Biochemist: The target is a UPF0033 domain-containing protein from a marine sediment metagenome.

Target sequence: MGGQEGDKTVVDVRGHACPMPIIKTSIAMKKAKSGEVFEVLANDEVFRNDIKAWCEKTRNTMERLEINGDETIATIIKK

Starting minibinder: SSDLLERFYSLFKSYAHLMRTEEDREILEALPEVLKLMISRMKEEGDDEEARRIARNMLNYIKKLSKRNEVFRELYEDLKKVL

Predicted starting complex, target first:
């Protein structure tokens, strides 16, 4: 049984500058169901602070924030 | 300054109800909330240069959208007057 059920949605906003990564994330999250898991990929250097503030404001849960140089992977659970 | 972003926020809100397609409405509804977040951050950090950079990036994004929908062209022209 090698398959894994996927309900994670990937939002790839690498190559975009502020505020586009957050705009695109917000649009994708608006379409999501409660409990749906999102993985946002960004490489704009201010994204880590923007996405933290966005989750706090929208009350979505940031499950994980992985930072490697200028790359950020944010795992977010839709409230 | 955050005043610039607040003027952008006001304009985004005033155009949101004019959208006819779900995609355009979603875009225009997301922008005010994102801008509100940025205004809050600017008040904490007091960085007028960052506020102008954000405003210019948003203006460029709306300019791209104006190619496919006249409501965005009207919004773009109004936003340009604020800058």
């Amino acid at each position: 049984m090698g398959g894994q059920e996927g309900d994670k949605t990937v939002v790839d906003v690498r190559g975009h500058a502020c505020p586009m990564p957050i705009i695109k994330t917000s649009i994708a999250m608006k379409k999501a169901k409660s409990g749906e898991v999102f993985e946002v990929l960004a490489n704009d250097e201010v994204f880590r602070n923007d996405i933290k503030a966005w989750c706090e404001k929208t009350r979505n849960t940031m499950e994980r924030l992985e930072i490697n140089g200028d790359e950020t992977i944010a795992t977010i659970i839709k409230k | 300054s955050s005043d610039l972003l607040e003027r952008f926020y006001s304009l985004f809100k005033s155009y949101a109800h004019l959208m006819r397609t779900e995609e355009d409405r979603e875009i225009l509804e997301a922008l005010p909330e994102v801008l509100k977040l940025m205004i809050s951050r600017m008040k904490e950090e007091g960085d007028d240069e960052e506020a102008r950079r954000i405003a210019r990036n948003m203006l460029n994004y709306i300019k791209k959208l104006s190619k496919r929908n006249e409501v965005f062209r009207e919004l773009y022209e109004d936003l340009k007057k604020v800058l």

Structural biologist: Every structure and binding effect we discuss is predicted, not measured.

Biochemist: What do Ala30Gln, Leu37Phe and Ser40Glu do in the binder's second helix?

Structural biologist: They are predicted to be strongly advantageous, and this mutant becomes the parent. Gln30 reaches further than alanine, lying against target Ile23, Ile27 and Lys30 and hydrogen-bonding to Ser26. Phe37 keeps leucine's contacts with target Ala53 and Trp54 and adds Asp50 and Lys57. Glu40 forms a new salt bridge to that lysine. The binder also shifts, its first helix replacing its third against target Pro19, so no single mutation can take the credit.

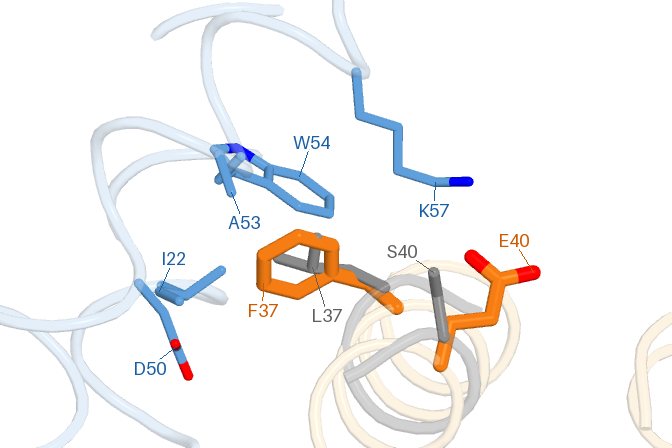
Leu37Phe and Ser40Glu near target Ala53, Trp54 and Lys57, with old side chains gray, new ones orange and target residues blue. The close-ups each come from a single predicted structure, whose polar contacts are dashed; the discussion ignores those that don't recur across predictions.

Biochemist: What about reverting just one, with Gln30Ala?

Structural biologist: That is predicted to be tolerated, and the parent stays. Alanine only grazes the patch glutamine covers, so the hydrogen bond to target Ser26 seems dispensable in this background.

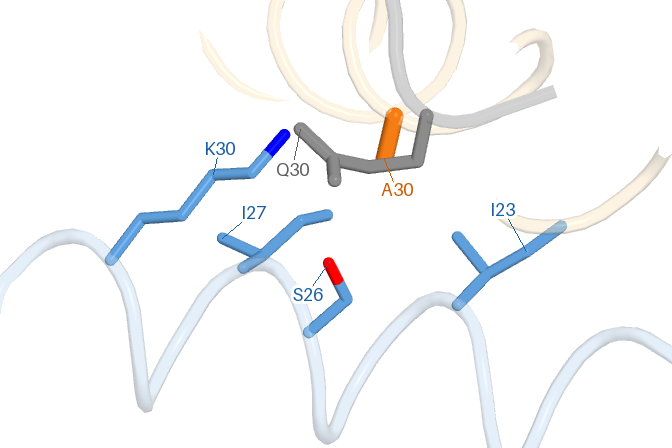
Gln30Ala beside target Ile23, Ser26, Ile27 and Lys30.

Biochemist: And Glu23Lys, Gln30Leu and Leu31Ala?

Structural biologist: This mutant is predicted to be damaging. Binder position 23 loses its salt bridge to target Lys24, Leu30 retains only target Ser26, and Ala31 scarcely reaches target Ile23, where leucine rests. Lost charge pairing and thinner hydrophobic cover could both contribute.

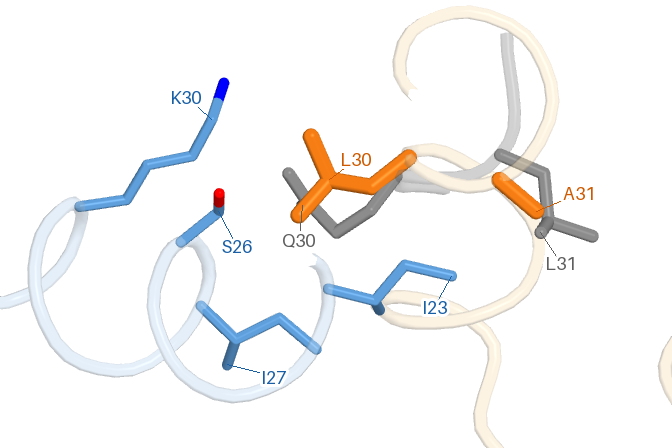
Gln30Leu and Leu31Ala near target Ile23, Ser26 and Ile27.

Biochemist: How do Phe8Ala, Ile27Ser and Arg41Met fare?

Structural biologist: They are predicted to be severely damaging, and no reliable bound arrangement emerges. In the parent, Phe8 covers target Pro19, Ile27 meets target Met20 and Ile23, and Arg41 pairs with target Asp50 while hydrogen-bonding to the Asn49 backbone. Removing nonpolar bulk and that charge together probably costs too much.

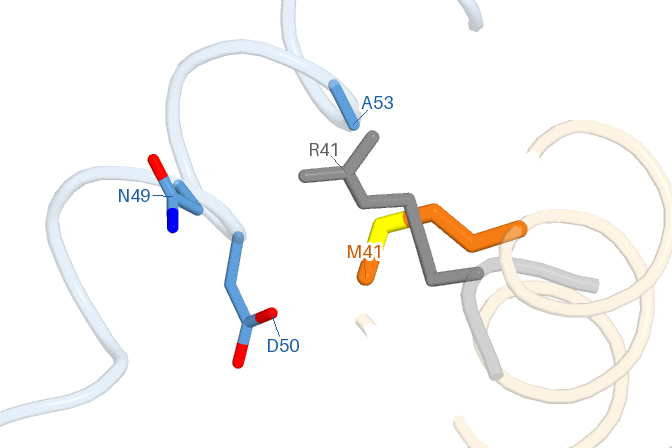
Arg41Met beside target Asn49, Asp50 and Ala53.

Biochemist: What happens with Leu11Met, Met38Phe and Glu45Lys?

Structural biologist: Predicted binding is essentially unchanged, so they are tolerated but not kept. Met11 covers target Pro19 and Met20 as leucine does. Phe38 keeps target Cys18 and trades Pro19 for Ile22, Val46 and Asp50. Lys45 removes a negative charge near target Asp50, yet the set brings no net gain.

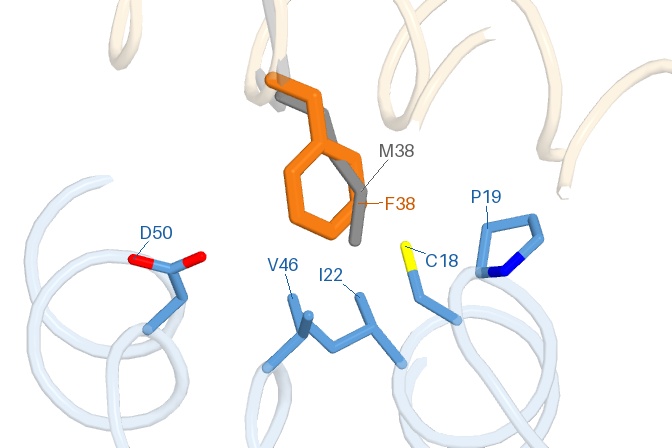
Met38Phe among target Cys18, Pro19, Ile22, Val46 and Asp50.

Biochemist: Glu26Gly on its own?

Structural biologist: It is predicted to be tolerated, leaving the parent in place. Glycine gives up a salt bridge to target Lys31 and most contact with target Ile27, which suggests neither is essential here.

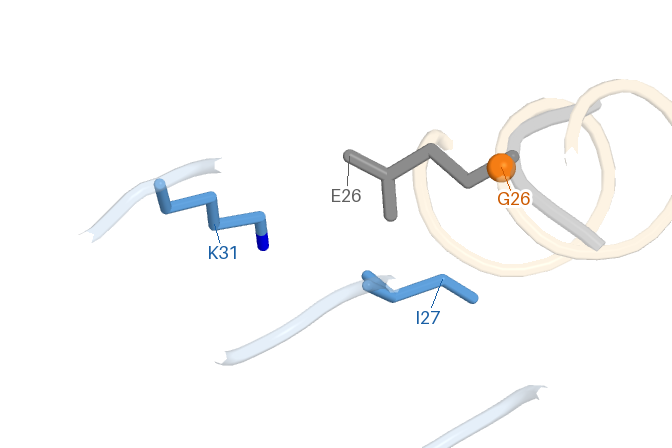
Glu26Gly beside target Ile27 and Lys31.

Biochemist: What of Glu26Phe, Phe37Asn and Arg41His?

Structural biologist: The combination is predicted to be highly damaging, and the binder cannot be placed with confidence. Since Glu26 can be spared, I suspect the loss of Phe37 against target Trp54 and Arg41 against target Asp50, though a bulky ring at position 26 may also hurt.

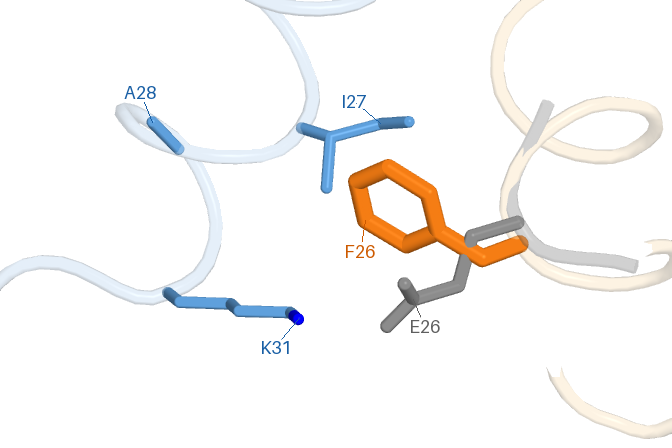
Glu26Phe, laid onto the parent's pose, near target Ile27, Ala28 and Lys31.

Biochemist: And Leu4Ile, Arg7Tyr and Glu26Trp?

Structural biologist: These are also predicted to be severely damaging, with no dependable model of the complex. The parent's Leu4 only brushes target Cys18, whereas Arg7 lies against it and pairs with target Asp44. Tyrosine cannot supply that charge, and tryptophan may fit poorly at position 26, but the causes can't be separated.

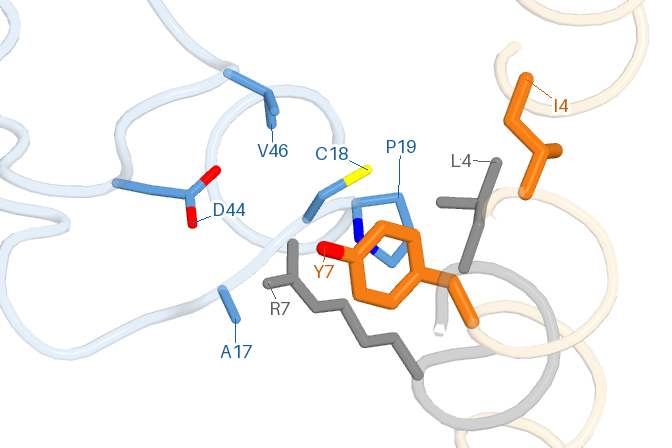
Arg7Tyr and Leu4Ile near target Cys18, Pro19 and Asp44.

Biochemist: How about Leu31Glu, Glu33Leu and Arg41Asp?

Structural biologist: Heavy damage is predicted, and the binding geometry is uncertain. In the parent's arrangement, Glu31 would put a charge against hydrophobic target Ile23, Leu33 would forfeit a salt bridge to target Lys30, and Asp41 would face the like charge of target Asp50.

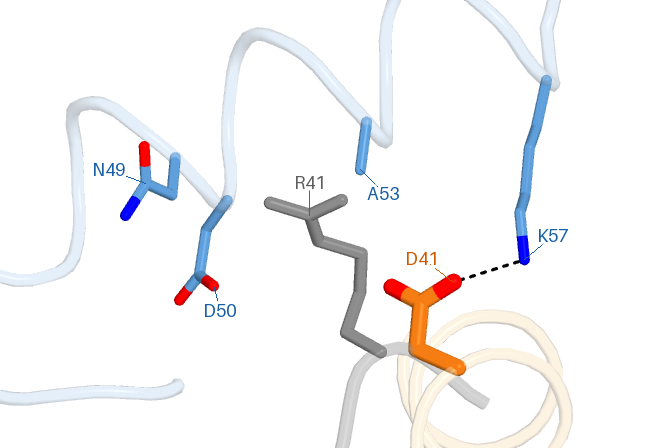
Arg41Asp near target Asn49, Asp50, Ala53 and Lys57.

Biochemist: What if Glu33Leu comes with Val34Phe and Arg41Lys?

Structural biologist: That mutant is predicted to be damaging. Leu33 loses glutamate's contacts with target Lys30 and Trp54. Val34 nestles among target Ile22, Ile23 and Trp54, while Phe34 keeps only Ile22 and reaches Cys18 and Pro19, perhaps for lack of room. Lys41 preserves the bridge to target Asp50 but not the hydrogen bond to Asn49.

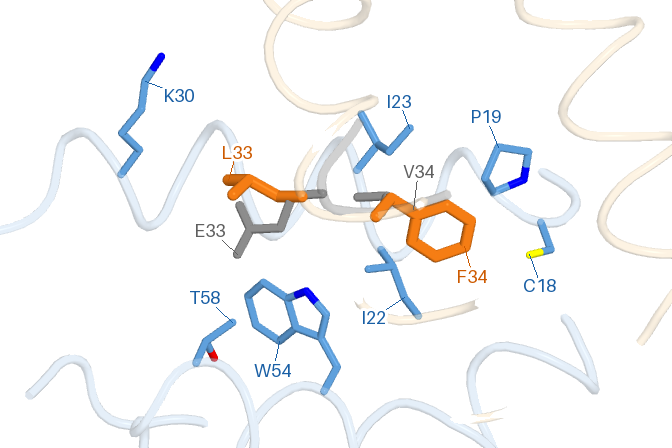
Val34Phe and Glu33Leu near target Ile22, Ile23, Lys30 and Trp54.

Biochemist: What does Met38Tyr do alone?

Structural biologist: It is predicted to be advantageous and joins the parent. Tyrosine retains methionine's contacts with target Cys18 and Pro19, and also touches and hydrogen-bonds to Asp50. Its hydroxyl may explain the gain, since phenylalanine brings none, although that mutant carries other mutations.

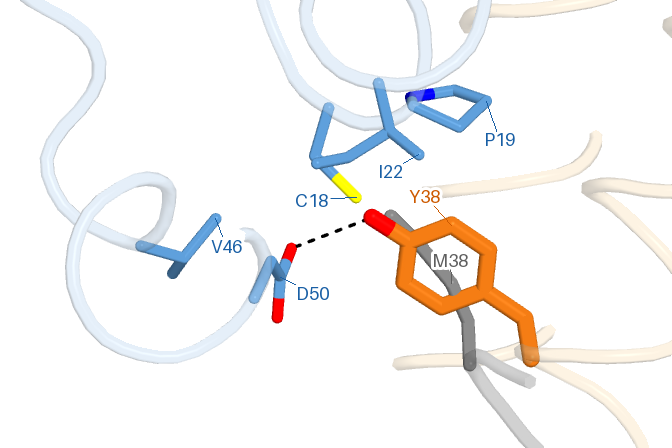
Met38Tyr among target Cys18, Pro19 and Asp50.

Biochemist: On that parent, what about Glu26Arg, Phe37Ala and Glu40Asp?

Structural biologist: Together they are predicted to be damaging. Arg26 rests on target Lys30 instead of pairing with Lys31. Ala37 leaves target Ala53 and Trp54 uncovered. Asp40 keeps the negative charge but loses the bridge to target Lys57, presumably because it is shorter.

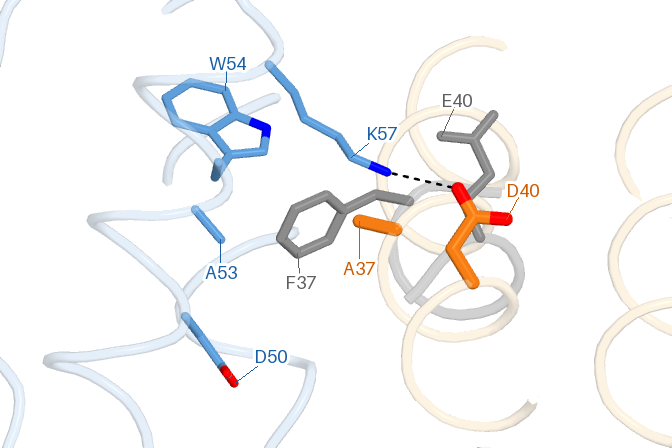
Phe37Ala and Glu40Asp beside target Ala53, Trp54 and Lys57.

Biochemist: And Glu33Gln, Arg41Tyr and Ile54Arg?

Structural biologist: The prediction is neutral: they are tolerated, and the parent stands. Gln33 loses the bridge to target Lys30. Tyr41 gives up the bridge to target Asp50 but lies against it and hydrogen-bonds to the Asn49 backbone. Binder position 54, in the third helix, leaves target Cys18 and Pro19 and, as arginine, pairs with Asp50, which may compensate.

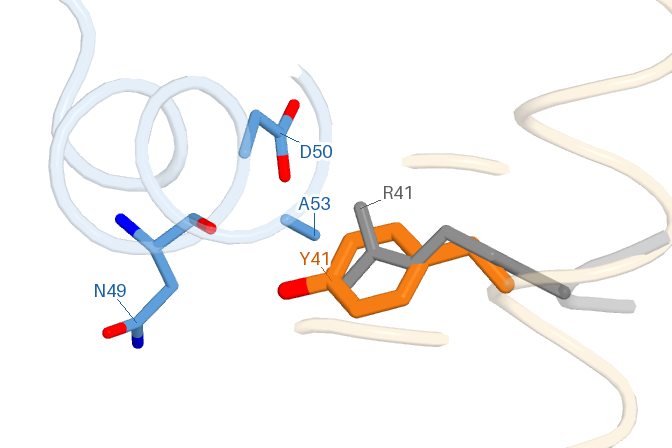
Arg41Tyr beside target Asn49, Asp50 and Ala53.

Biochemist: What about Val34Phe by itself?

Structural biologist: It is predicted to be severely damaging, with no credible docked structure. Valine's niche among target Ile22, Ile23 and Trp54 probably cannot hold a ring, which fits the earlier mutant where Phe34 sits elsewhere.

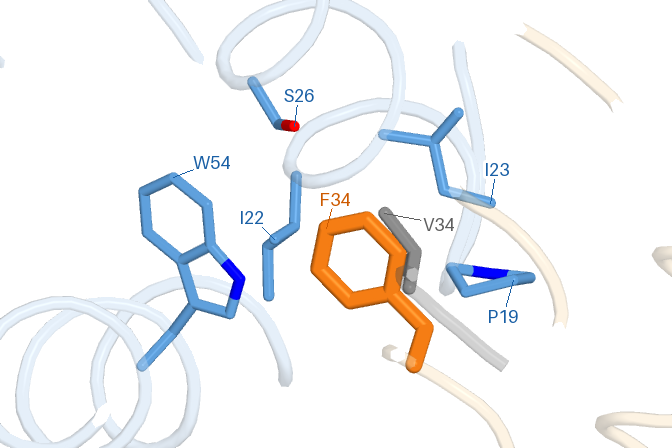
Val34Phe among target Ile22, Ile23 and Trp54.

Biochemist: How do Ile27Ser, Leu31Met and Glu70Ser turn out?

Structural biologist: They are predicted to be advantageous, and all three carry forward. Met31 covers target Ile23 as leucine does, binder position 27 only skims the target before and after, and position 70, in the fourth helix, has no lasting contact. Elsewhere, binder Leu11 gains target Met20 and binder Glu44 pairs with target Lys57. Contacts at the mutated sites don't explain the gain.

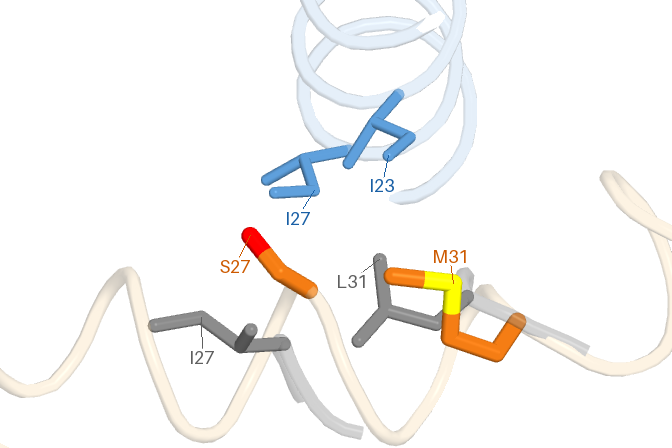
Ile27Ser and Leu31Met near target Ile23 and Ile27.

Biochemist: And Gln30Ala in this parent?

Structural biologist: Here it is predicted to be strongly damaging. Glutamine lies against target Ser26 and Ile27, which alanine hardly reaches. The same mutation is tolerated earlier, so its cost appears to depend on background. Perhaps Gln30 matters more once nearby binder position 27 is small.

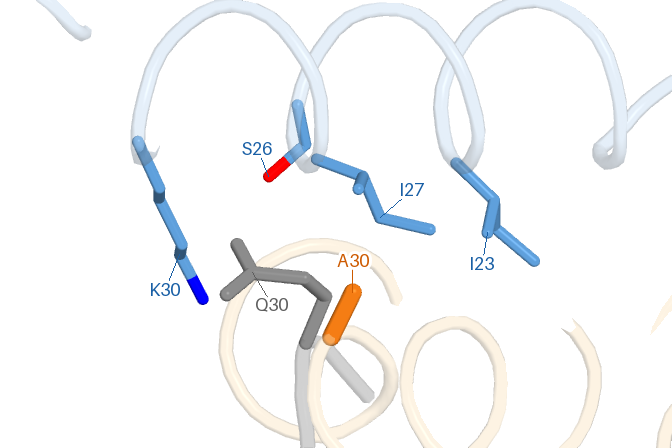
Gln30Ala near target Ile23, Ser26, Ile27 and Lys30.

Biochemist: Which design comes out best overall?

Structural biologist: The current parent, carrying Ile27Ser, Ala30Gln, Leu31Met, Leu37Phe, Met38Tyr, Ser40Glu and Glu70Ser. It is predicted to be far better than the start, with a confidently modelled interface.

Final sequence: SSDLLERFYSLFKSYAHLMRTEEDRESLEQMPEVLKFYIERMKEEGDDEEARRIARNMLNYIKKLSKRNSVFRELYEDLKKVL

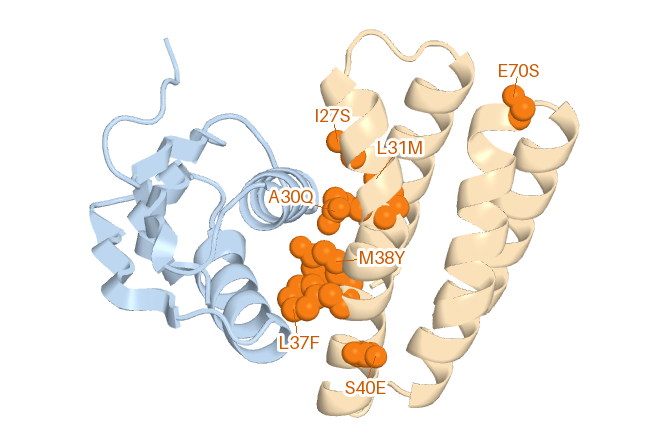
The final complex, target pale blue and binder pale orange, with side chains that differ from the start as orange spheres.

Biochemist: So what does this target want from a binder?

Structural biologist: The predictions favor a second helix with a closely fitted hydrophobic face: methionine or leucine at 31 against target Ile23, compact Val34 among target Ile22, Ile23 and Trp54, and Phe37 over target Ala53 and Trp54. Gln30 covers target Ser26 and Ile27, while the first helix's Arg7, Phe8 and Leu11 meet the target loop from Cys18 to Met20.

They also favor giving target Asp50 a hydrogen bond from Tyr38 and a positive partner such as Arg41. Acidic side chains suit the target's lysines, though the bridge from Glu26 appears optional. They disfavor a bulky ring at 34 and, in the final background, alanine at 30. Judging from combined mutations, they also argue against shrinking Phe37, putting alanine or a charge at 31, or leaving target Asp50 without a positive partner.